The binder covered a surface of the bacterial esterase YqiA made mostly of loops, with a few helical stretches, where aromatic and aliphatic side chains lay among serines and charged residues. All structures and binding outcomes given here were computed, and none came from an assay.

Target sequence: MILYLHGFASSPQSLKARQLQARMHQRGLGRHFAAPQLPVSPAAAIALAETLIARATAPVTLVGSSLGGHYATWLAERHDLRAVVVNPAVLAHLSLDRYLGTKTHYHSGESFEFTRDHMAEMAALTVPAISHPKRYWLLAEQGDEVLDYRQAVDLYRGARQTVLAGGDHSFTRWEDYLDEVIDFAVLES

Starting design, a helical minibinder of 64 residues: METMEELTEYYKKKWGNMDVAVESARVFKKMMGFEDEKEAAKMFLVLQSEYFTSEQIKELLRRV

Folding the sequences together gives this model.
Amino acid sequence: MILYLHGFASSPQSLKARQLQARMHQRGLGRHFAAPQLPVSPAAAIALAETLIARATAPVTLVGSSLGGHYATWLAERHDLRAVVVNPAVLAHLSLDRYLGTKTHYHSGESFEFTRDHMAEMAALTVPAISHPKRYWLLAEQGDEVLDYRQAVDLYRGARQTVLAGGDHSFTRWEDYLDEVIDFAVLES
Amino acid sequence: METMEELTEYYKKKWGNMDVAVESARVFKKMMGFEDEKEAAKMFLVLQSEYFTSEQIKELLRRV
């Protein structure tokens, strides 16, 4: 089973999620794909993903893009899962540790507003080092304007890595990797 | 009650004005307490990049 984790303010209707779902359907694997709508709260997003992992009747491989890659890495470490991370958000260089332990009551009714409490939740999900590199596959484009790909190369040292010249944060060459991503999910059970 | 599609269109229209985008990244810096403007802008873009083109991302980062 593939559990797809979209980026922030995105949806399971994103182009990458739709392309992967369509290819899995074409291969007769459509029932083995899940892409939930993640809540804005990082803690709530993790809780939803953990519910789906617990309900799965087959081994779960996580696929995460940008912020979804941050979540996928944390979940993979916690639940001993395999993960494919695509231009992942490696946030260690953003000095987020000062938000650790922030505890305020969040009462805003706007589900898309990002708060200091959400920043604290995101910082608490930081994985400083992966334990089993062979569980991971990093897909990154060197032209990513938002995130320094070298941070991801360092974090996923020892993992399978596909680091492409050029490109951008959107990883538009995604279609070229759909079959390999599916094979990665099914070849190790 | 906005749908994800309505929110997507709202933010794409809003960020079509780069002066508004830059100011919003600076408000985000102040609200979150970032010391570095580039770090704040990068975190803002992690949260908002679905609404920006690659050229808009490059321009935002150039201005901060």
């Amino acid at each position: 089973m593939i559990l797809y984790l979209h980026g922030f303010a995105s949806s399971p209707q994103s182009l990458k999620a739709r392309q992967l779902q369509a290819r899995m359907h074409q291969r007769g694997l459509g029932r083995h794909f899940a892409a939930p709508q993640l809540p804005v709260s990082p803690a709530a997003a993790i809780a939803l993903a953990e519910t789906l992992i617990a309900r799965a009747t087959a081994p779960v491989t996580l696929v995460g893009s940008s912020l979804g890659g941050h979540y996928a890495t944390w979940l993979a470490e916690r639940h001993d899962l395999r993960a494919v991370v695509v231009n992942p958000a490696v946030l260690a260089h953003l000095s987020l540790d000062r938000y650790l332990g922030t505890k305020t009551h969040y009462h805003s009714g706007e589900s898309f507003e990002f708060t200091r409490d959400h920043m604290a939740e995101m910082a608490a999900l930081t994985v400083p080092a992966i334990s089993h590199p062979k569980r991971y596959w990093l897909l990154a484009e060197q032209g990513d304007e938002v995130l320094d790909y070298r941070q991801a190369v360092d974090l996923y040292r020892g993992a399978r890595q596909t680091v492409l010249a050029g490109g951008d944060h959107s990883f538009t060459r995604w279609e070229d990797y759909l079959d390999e991503v599916i094979d990665f999910a099914v070849l190790e059970s | 009650m906005e749908t994800m599609e309505e929110l997507t269109e709202y933010y794409k229209k809003k960020w079509g004005n780069m002066d508004v985008a830059v100011e919003s990244a600076r408000v985000f810096k102040k609200m979150m307490g970032f010391e570095d403007e580039k770090e704040a802008a990068k975190m803002f873009l992690v949260l908002q990049s679905e609404y920006f083109t690659s050229e808009q991302i490059k321009e935002l980062l150039r201005r901060v």

At the start, the binder's helix 2 lay against target F114, R116 and M119. Its helix 3 ran from target L94 past V146 and L147 to F8, A9 and S10, and its helix 4 met target E145. In each step, a script made one or more swaps in the incumbent, the best design so far.

## Step 1: L47→Y and Q48→F

When L47→Y and Q48→F were applied to helix 3, predicted binding went up sharply. Binder L47 had rested on target F8 and F114, whereas Y47 kept F8 and reached L67, M119 and M122. Binder Q48 had lacked a lasting contact, and F48 settled among target F8, F112 and F114.

The pose also shifted. Helix 1 engaged, with binder M4 against target A9 and V40 and binder Y11 against target F112. Binder M32 lost its backbone hydrogen bond to target R116, and binder F34 and E39 left target M119 and L94, respectively. The rings probably filled this hydrophobic patch better, though neither swap could be credited alone. Both were carried forward.

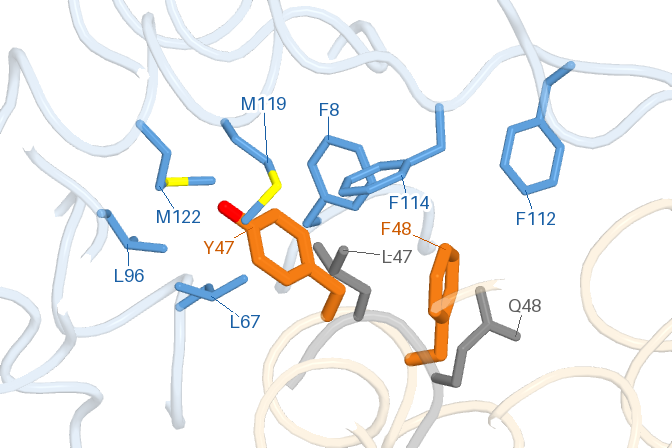
L47→Y and Q48→F near target F8, L67, F112, F114, M119 and M122, with old side chains gray, new ones orange and target residues blue. Dashes in these pictures mark polar contacts in a single prediction; the discussion ignores those that don't recur across predictions.

## Step 2: Y47→F

By the model's reckoning, the Y47→F variant was about as good a binder as the incumbent. F47 kept the tyrosine's contacts with target F8, L67, M119 and M122 and added F114. The hydroxyl therefore seemed dispensable, as might be expected among nonpolar neighbors. The incumbent retained Y47.

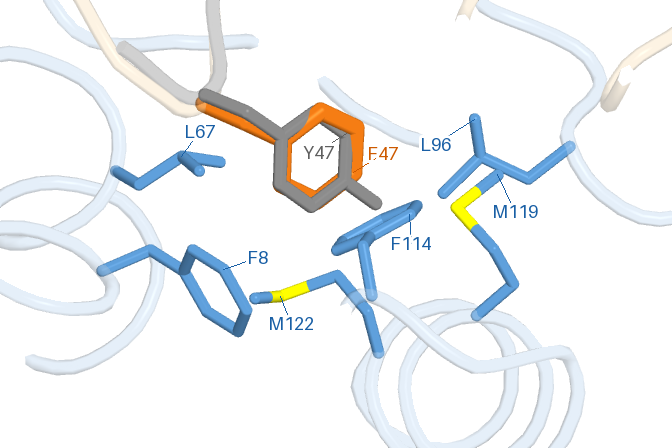
Y47→F among target F8, L67, F114, M119 and M122.

## Step 3: Y47→W

Versus the incumbent, the Y47→W variant was predicted to be a roughly equal binder. Tryptophan held the tyrosine's partners, extended to target F114 and Y99, and hydrogen-bonded to Y99. Binder M31 also picked up target Y106. The site apparently accepted any of these aromatic rings, and the added contacts brought no clear benefit. Y47 stayed.

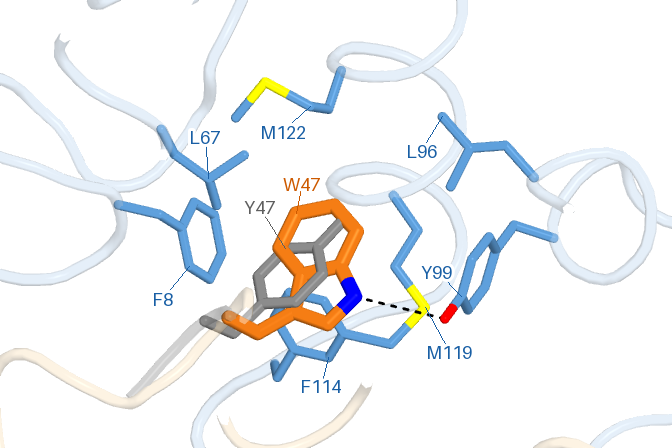
Y47→W with target F8, L67, Y99, F114, M119 and M122.

## Step 4: L7→E and V46→A

The binder bearing L7→E and V46→A was predicted to stick far worse than the incumbent, and it could not be placed reliably on the target. Binder L7, in helix 1, had made no steady contact, while V46, in helix 3, had sat against target L67 and L147. Alanine may have left a gap beside those leucines, or glutamate may have disturbed the binder's own packing. The effects could not be separated, and both swaps were dropped.

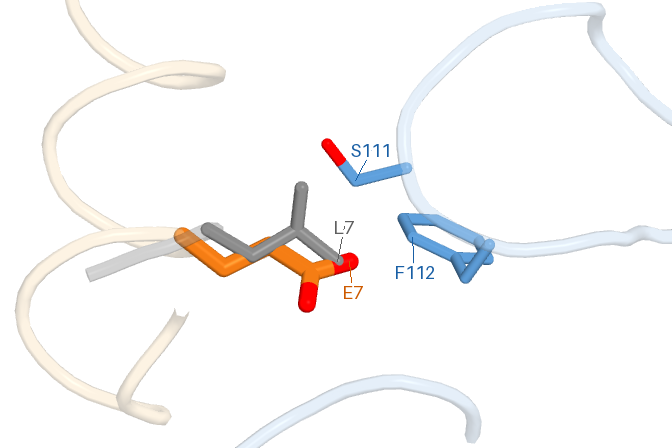
L7→E near target S111 and F112, with the variant laid onto the earlier design's pose.

## Step 5: I57→M and L61→Q

Introducing I57→M and L61→Q into helix 4 greatly lowered the binder's predicted affinity. Both original side chains had leaned on target E145, and the variant gave no trustworthy pose to compare. Trading branched hydrophobic residues for a flexible methionine and a polar glutamine may have loosened this helix against the target or the binder's core. Neither was kept.

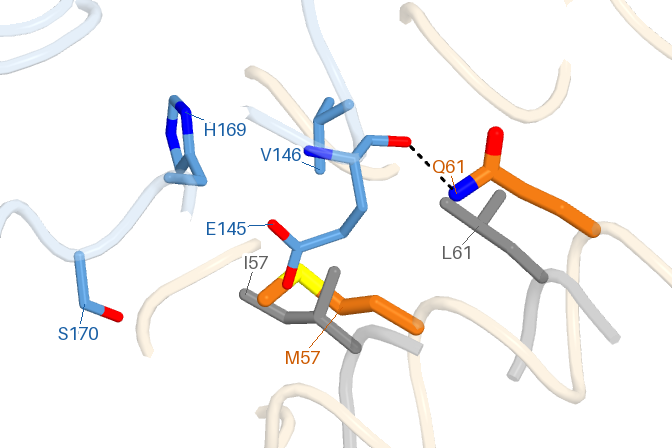
I57→M and L61→Q beside target E145, V146, H169 and S170.

## Step 6: Y11→N

With Y11→N applied to helix 1, computed binding fell steeply. Binder Y11 had lain against target F112, and the variant's position on the target was uncertain. A short, polar asparagine probably could not replace the broad contact between aromatic rings. The incumbent stood.

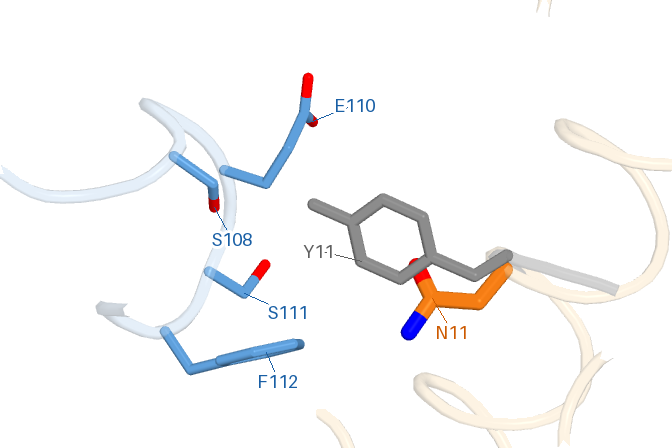
Y11→N overlaid on the earlier design's pose, near target S108, E110, S111 and F112.

## Step 7: F28→R

The model rated the F28→R variant a much weaker binder than the incumbent. Binder F28, in helix 2, had touched target F114, which also met binder F48. No dependable pose emerged with arginine, plausibly because it removed a ring from this aromatic cluster and brought a charge that was costly to bury. F28 was retained.

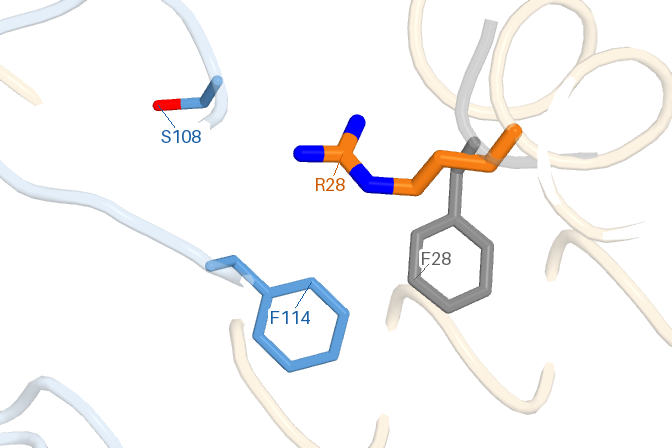
F28→R superimposed on the earlier design's pose, with target S108 and F114.

## Step 8: I57→Y

Against the incumbent, the I57→Y variant was expected to be by far the weaker binder. Binder I57 had packed against target E145, and the tyrosine variant found no convincing placement. The ring may have been too bulky for this part of helix 4, though there were no new contacts to confirm that. The swap was discarded.

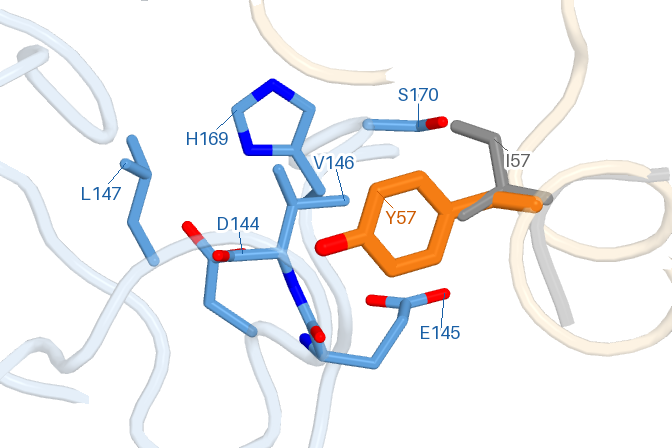
I57→Y laid onto the earlier design's pose, near target E145, V146, L147 and H169.

## Step 9: T8→I

The binder bearing T8→I in helix 1 was predicted to stick better than the incumbent. Threonine had only grazed target A9 and S10, whereas isoleucine sat firmly against S10. Elsewhere, binder M31 gained contact with target Y106, and binder K58 with target E145. Binder M4 lost target V40, and binder E50 lost its packing against target S10 and its hydrogen bond to the backbone of target G7.

Isoleucine is larger, less polar and more at home in a helix than threonine, so it may have seated helix 1 better, although the mixed changes left the cause open. This variant became the incumbent.

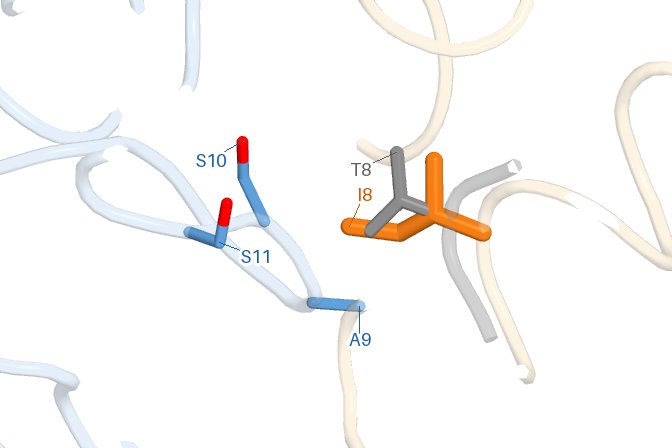
T8→I next to target A9, S10 and S11.

## Step 10: K42→S

Introducing K42→S into helix 3 sharply lowered the modelled affinity. Lysine had brushed target E145 and V146, and serine kept only a faint touch on V146. Binder V46 lost target L147 and binder K58 lost its salt bridge to target D168, while binder Y11 gained target S111. The light direct contacts hardly explained so large a drop. The lysine's charge may have helped hold the binder beside this acidic region, and K42 stayed.

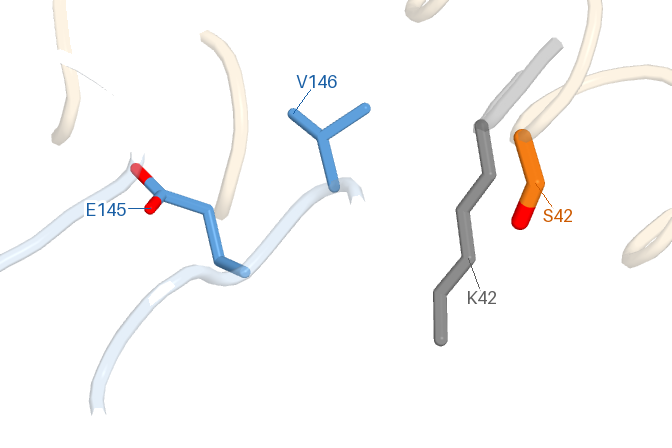
K42→S beside target E145 and V146.

## Step 11: L7→T

When L7→T was applied, predicted binding stayed about flat. Binder L7 by now rested against target S111, and threonine met the neighboring F112 instead. Leucine thus appeared inessential here, although that did not reveal whether glutamate had been tolerated in step 4. The incumbent kept L7.

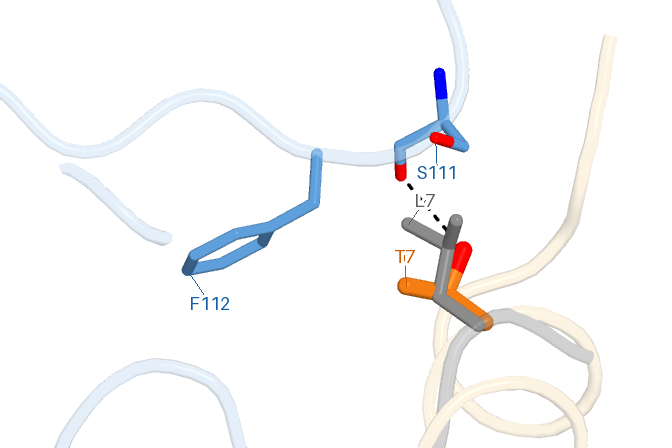
L7→T with target S111 and F112.

## Step 12: E39→R and M43→F

By the model's estimate, the variant with E39→R and M43→F in helix 3 was far weaker than the incumbent. Binder E39 had no persistent partner, but M43 had nestled among target L94, L96 and M119. The variant's pose was unresolved. A rigid ring may have fitted poorly where methionine could bend, or arginine may have been repelled by nearby target R98. Neither swap was carried forward.

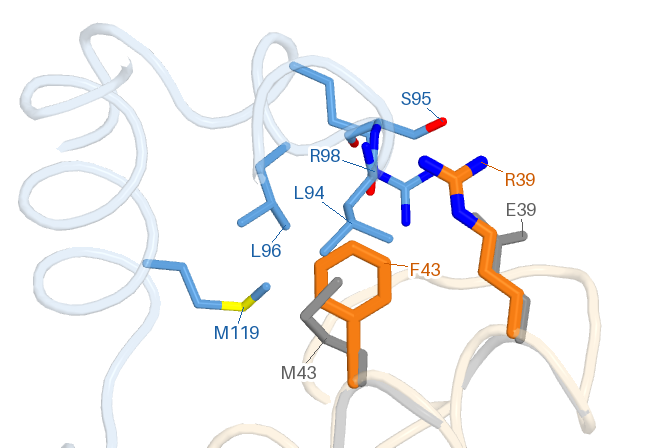
E39→R and M43→F laid onto the earlier design's pose, near target L94, L96, R98 and M119.

## Step 13: S49→N

Versus the incumbent, the S49→N variant was computed to bind about equally well. Binder S49, in helix 3, had hydrogen-bonded to target H169. Asparagine bonded to target S66 instead while resting against H169, and binder V27 gained contact with target Y106. Exchanging one polar partner for another seemed to be an even trade, and the swap was not adopted.

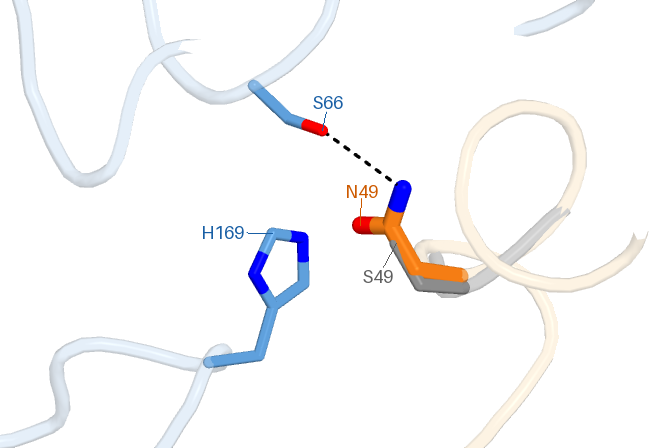
S49→N near target S66 and H169.

## Step 14: E39→D

The binder bearing E39→D was expected to stick about as well as the incumbent. Neither acid made a sustained contact with the target, so shortening the side chain while keeping its charge presumably changed little. E39 remained.

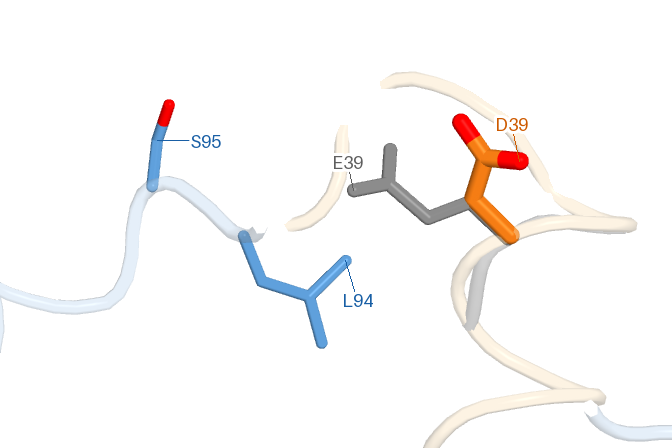
E39→D near target L94 and S95.

## Step 15: M31→R and K58→E

Introducing M31→R and K58→E cut the predicted affinity severely and left no reliable pose. Binder M31, in helix 2, had lain against target Y106. Binder K58, in helix 4, had contacted target E145 and formed a salt bridge with D168. Reversing a charge beside those acids was a plausible cause, but this step could not distinguish it from the loss of the methionine. Both swaps were dropped.

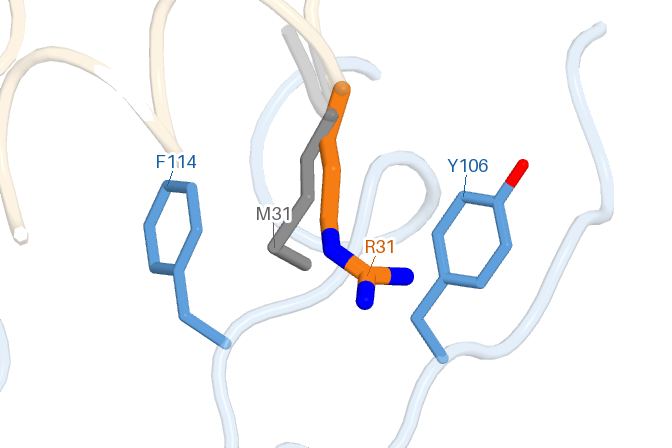
M31→R overlaid on the earlier design's pose, with target Y106 and F114.

## Step 16: S49→D

With S49→D applied, predicted binding went up. Where serine had hydrogen-bonded only to target H169, aspartate bonded to both S66 and H169 and also packed against the histidine. Binder M4 regained target V40, and binder K42 settled onto target V146.

Asparagine, of nearly the same size, had brought no gain, so reach alone seemed insufficient. The likelier advantage was the charged carboxylate, which can accept hydrogen bonds through either oxygen. This variant became the incumbent.

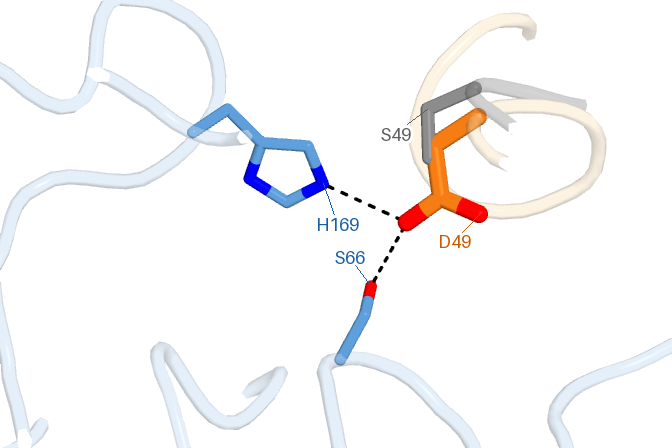
S49→D near target S66 and H169.

## Step 17: K58→E

By the model's reckoning, the K58→E variant was a far weaker binder than the incumbent. Lysine had lain along target E145 and paired with D168, and the glutamate variant could not be positioned with confidence. Repulsion had probably replaced attraction. This swap alone could have accounted for the drop in step 15, leaving the effect of M31→R unknown. K58 was kept.

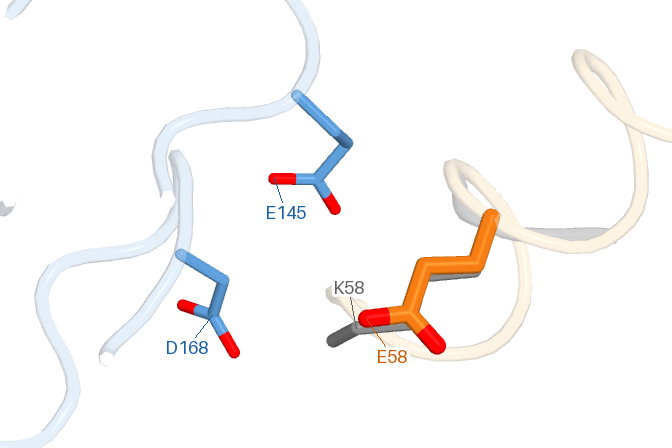
K58→E laid onto the earlier design's pose, beside target E145 and D168.

## The final design

The best design was the one from step 16, carrying T8→I, L47→Y, Q48→F and S49→D. It was predicted to bind far better than the start, and its interface was modelled with confidence.

Final sequence: METMEELIEYYKKKWGNMDVAVESARVFKKMMGFEDEKEAAKMFLVYFDEYFTSEQIKELLRRV

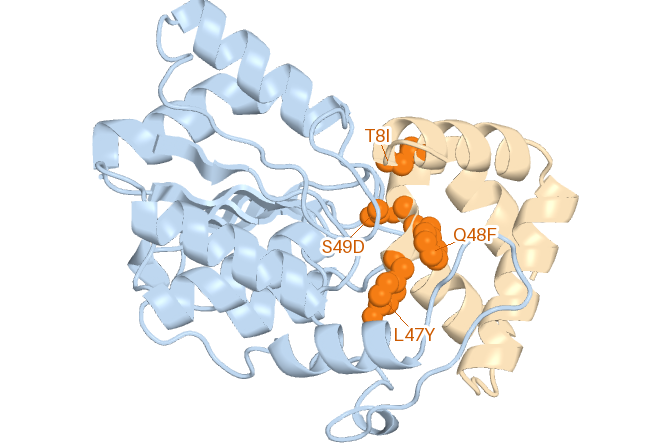
The whole final complex, with the target pale blue, the binder pale orange and the side chains that differ from the start as orange spheres.

## What the target wanted

The predictions favored aromatic side chains at binder positions 47 and 48, against the patch formed by target F8, L67, F112, F114, M119 and M122. Tyrosine, phenylalanine and tryptophan served about equally at 47. Binder Y11 and F28 extended the cluster to target F112 and F114, and each fared much better than its polar or charged replacement. At binder position 8, isoleucine was preferred to threonine beside target S10.

On the polar side, the predictions favored aspartate at binder position 49, facing target S66 and H169, and lysines at 42 and 58, near the target loops bearing E145 and D168. Binder positions 7 and 39 tolerated threonine and aspartate, respectively.

The clearest changes to avoid, as modelled, were an acid at binder position 58, serine at 42, a bulky ring at 57 and polar replacements for the rings at 11 and 28. Binder M31, M43, V46 and L61 were changed only in paired swaps that fared badly, so keeping them hydrophobic was the cautious choice, with their individual importance untested.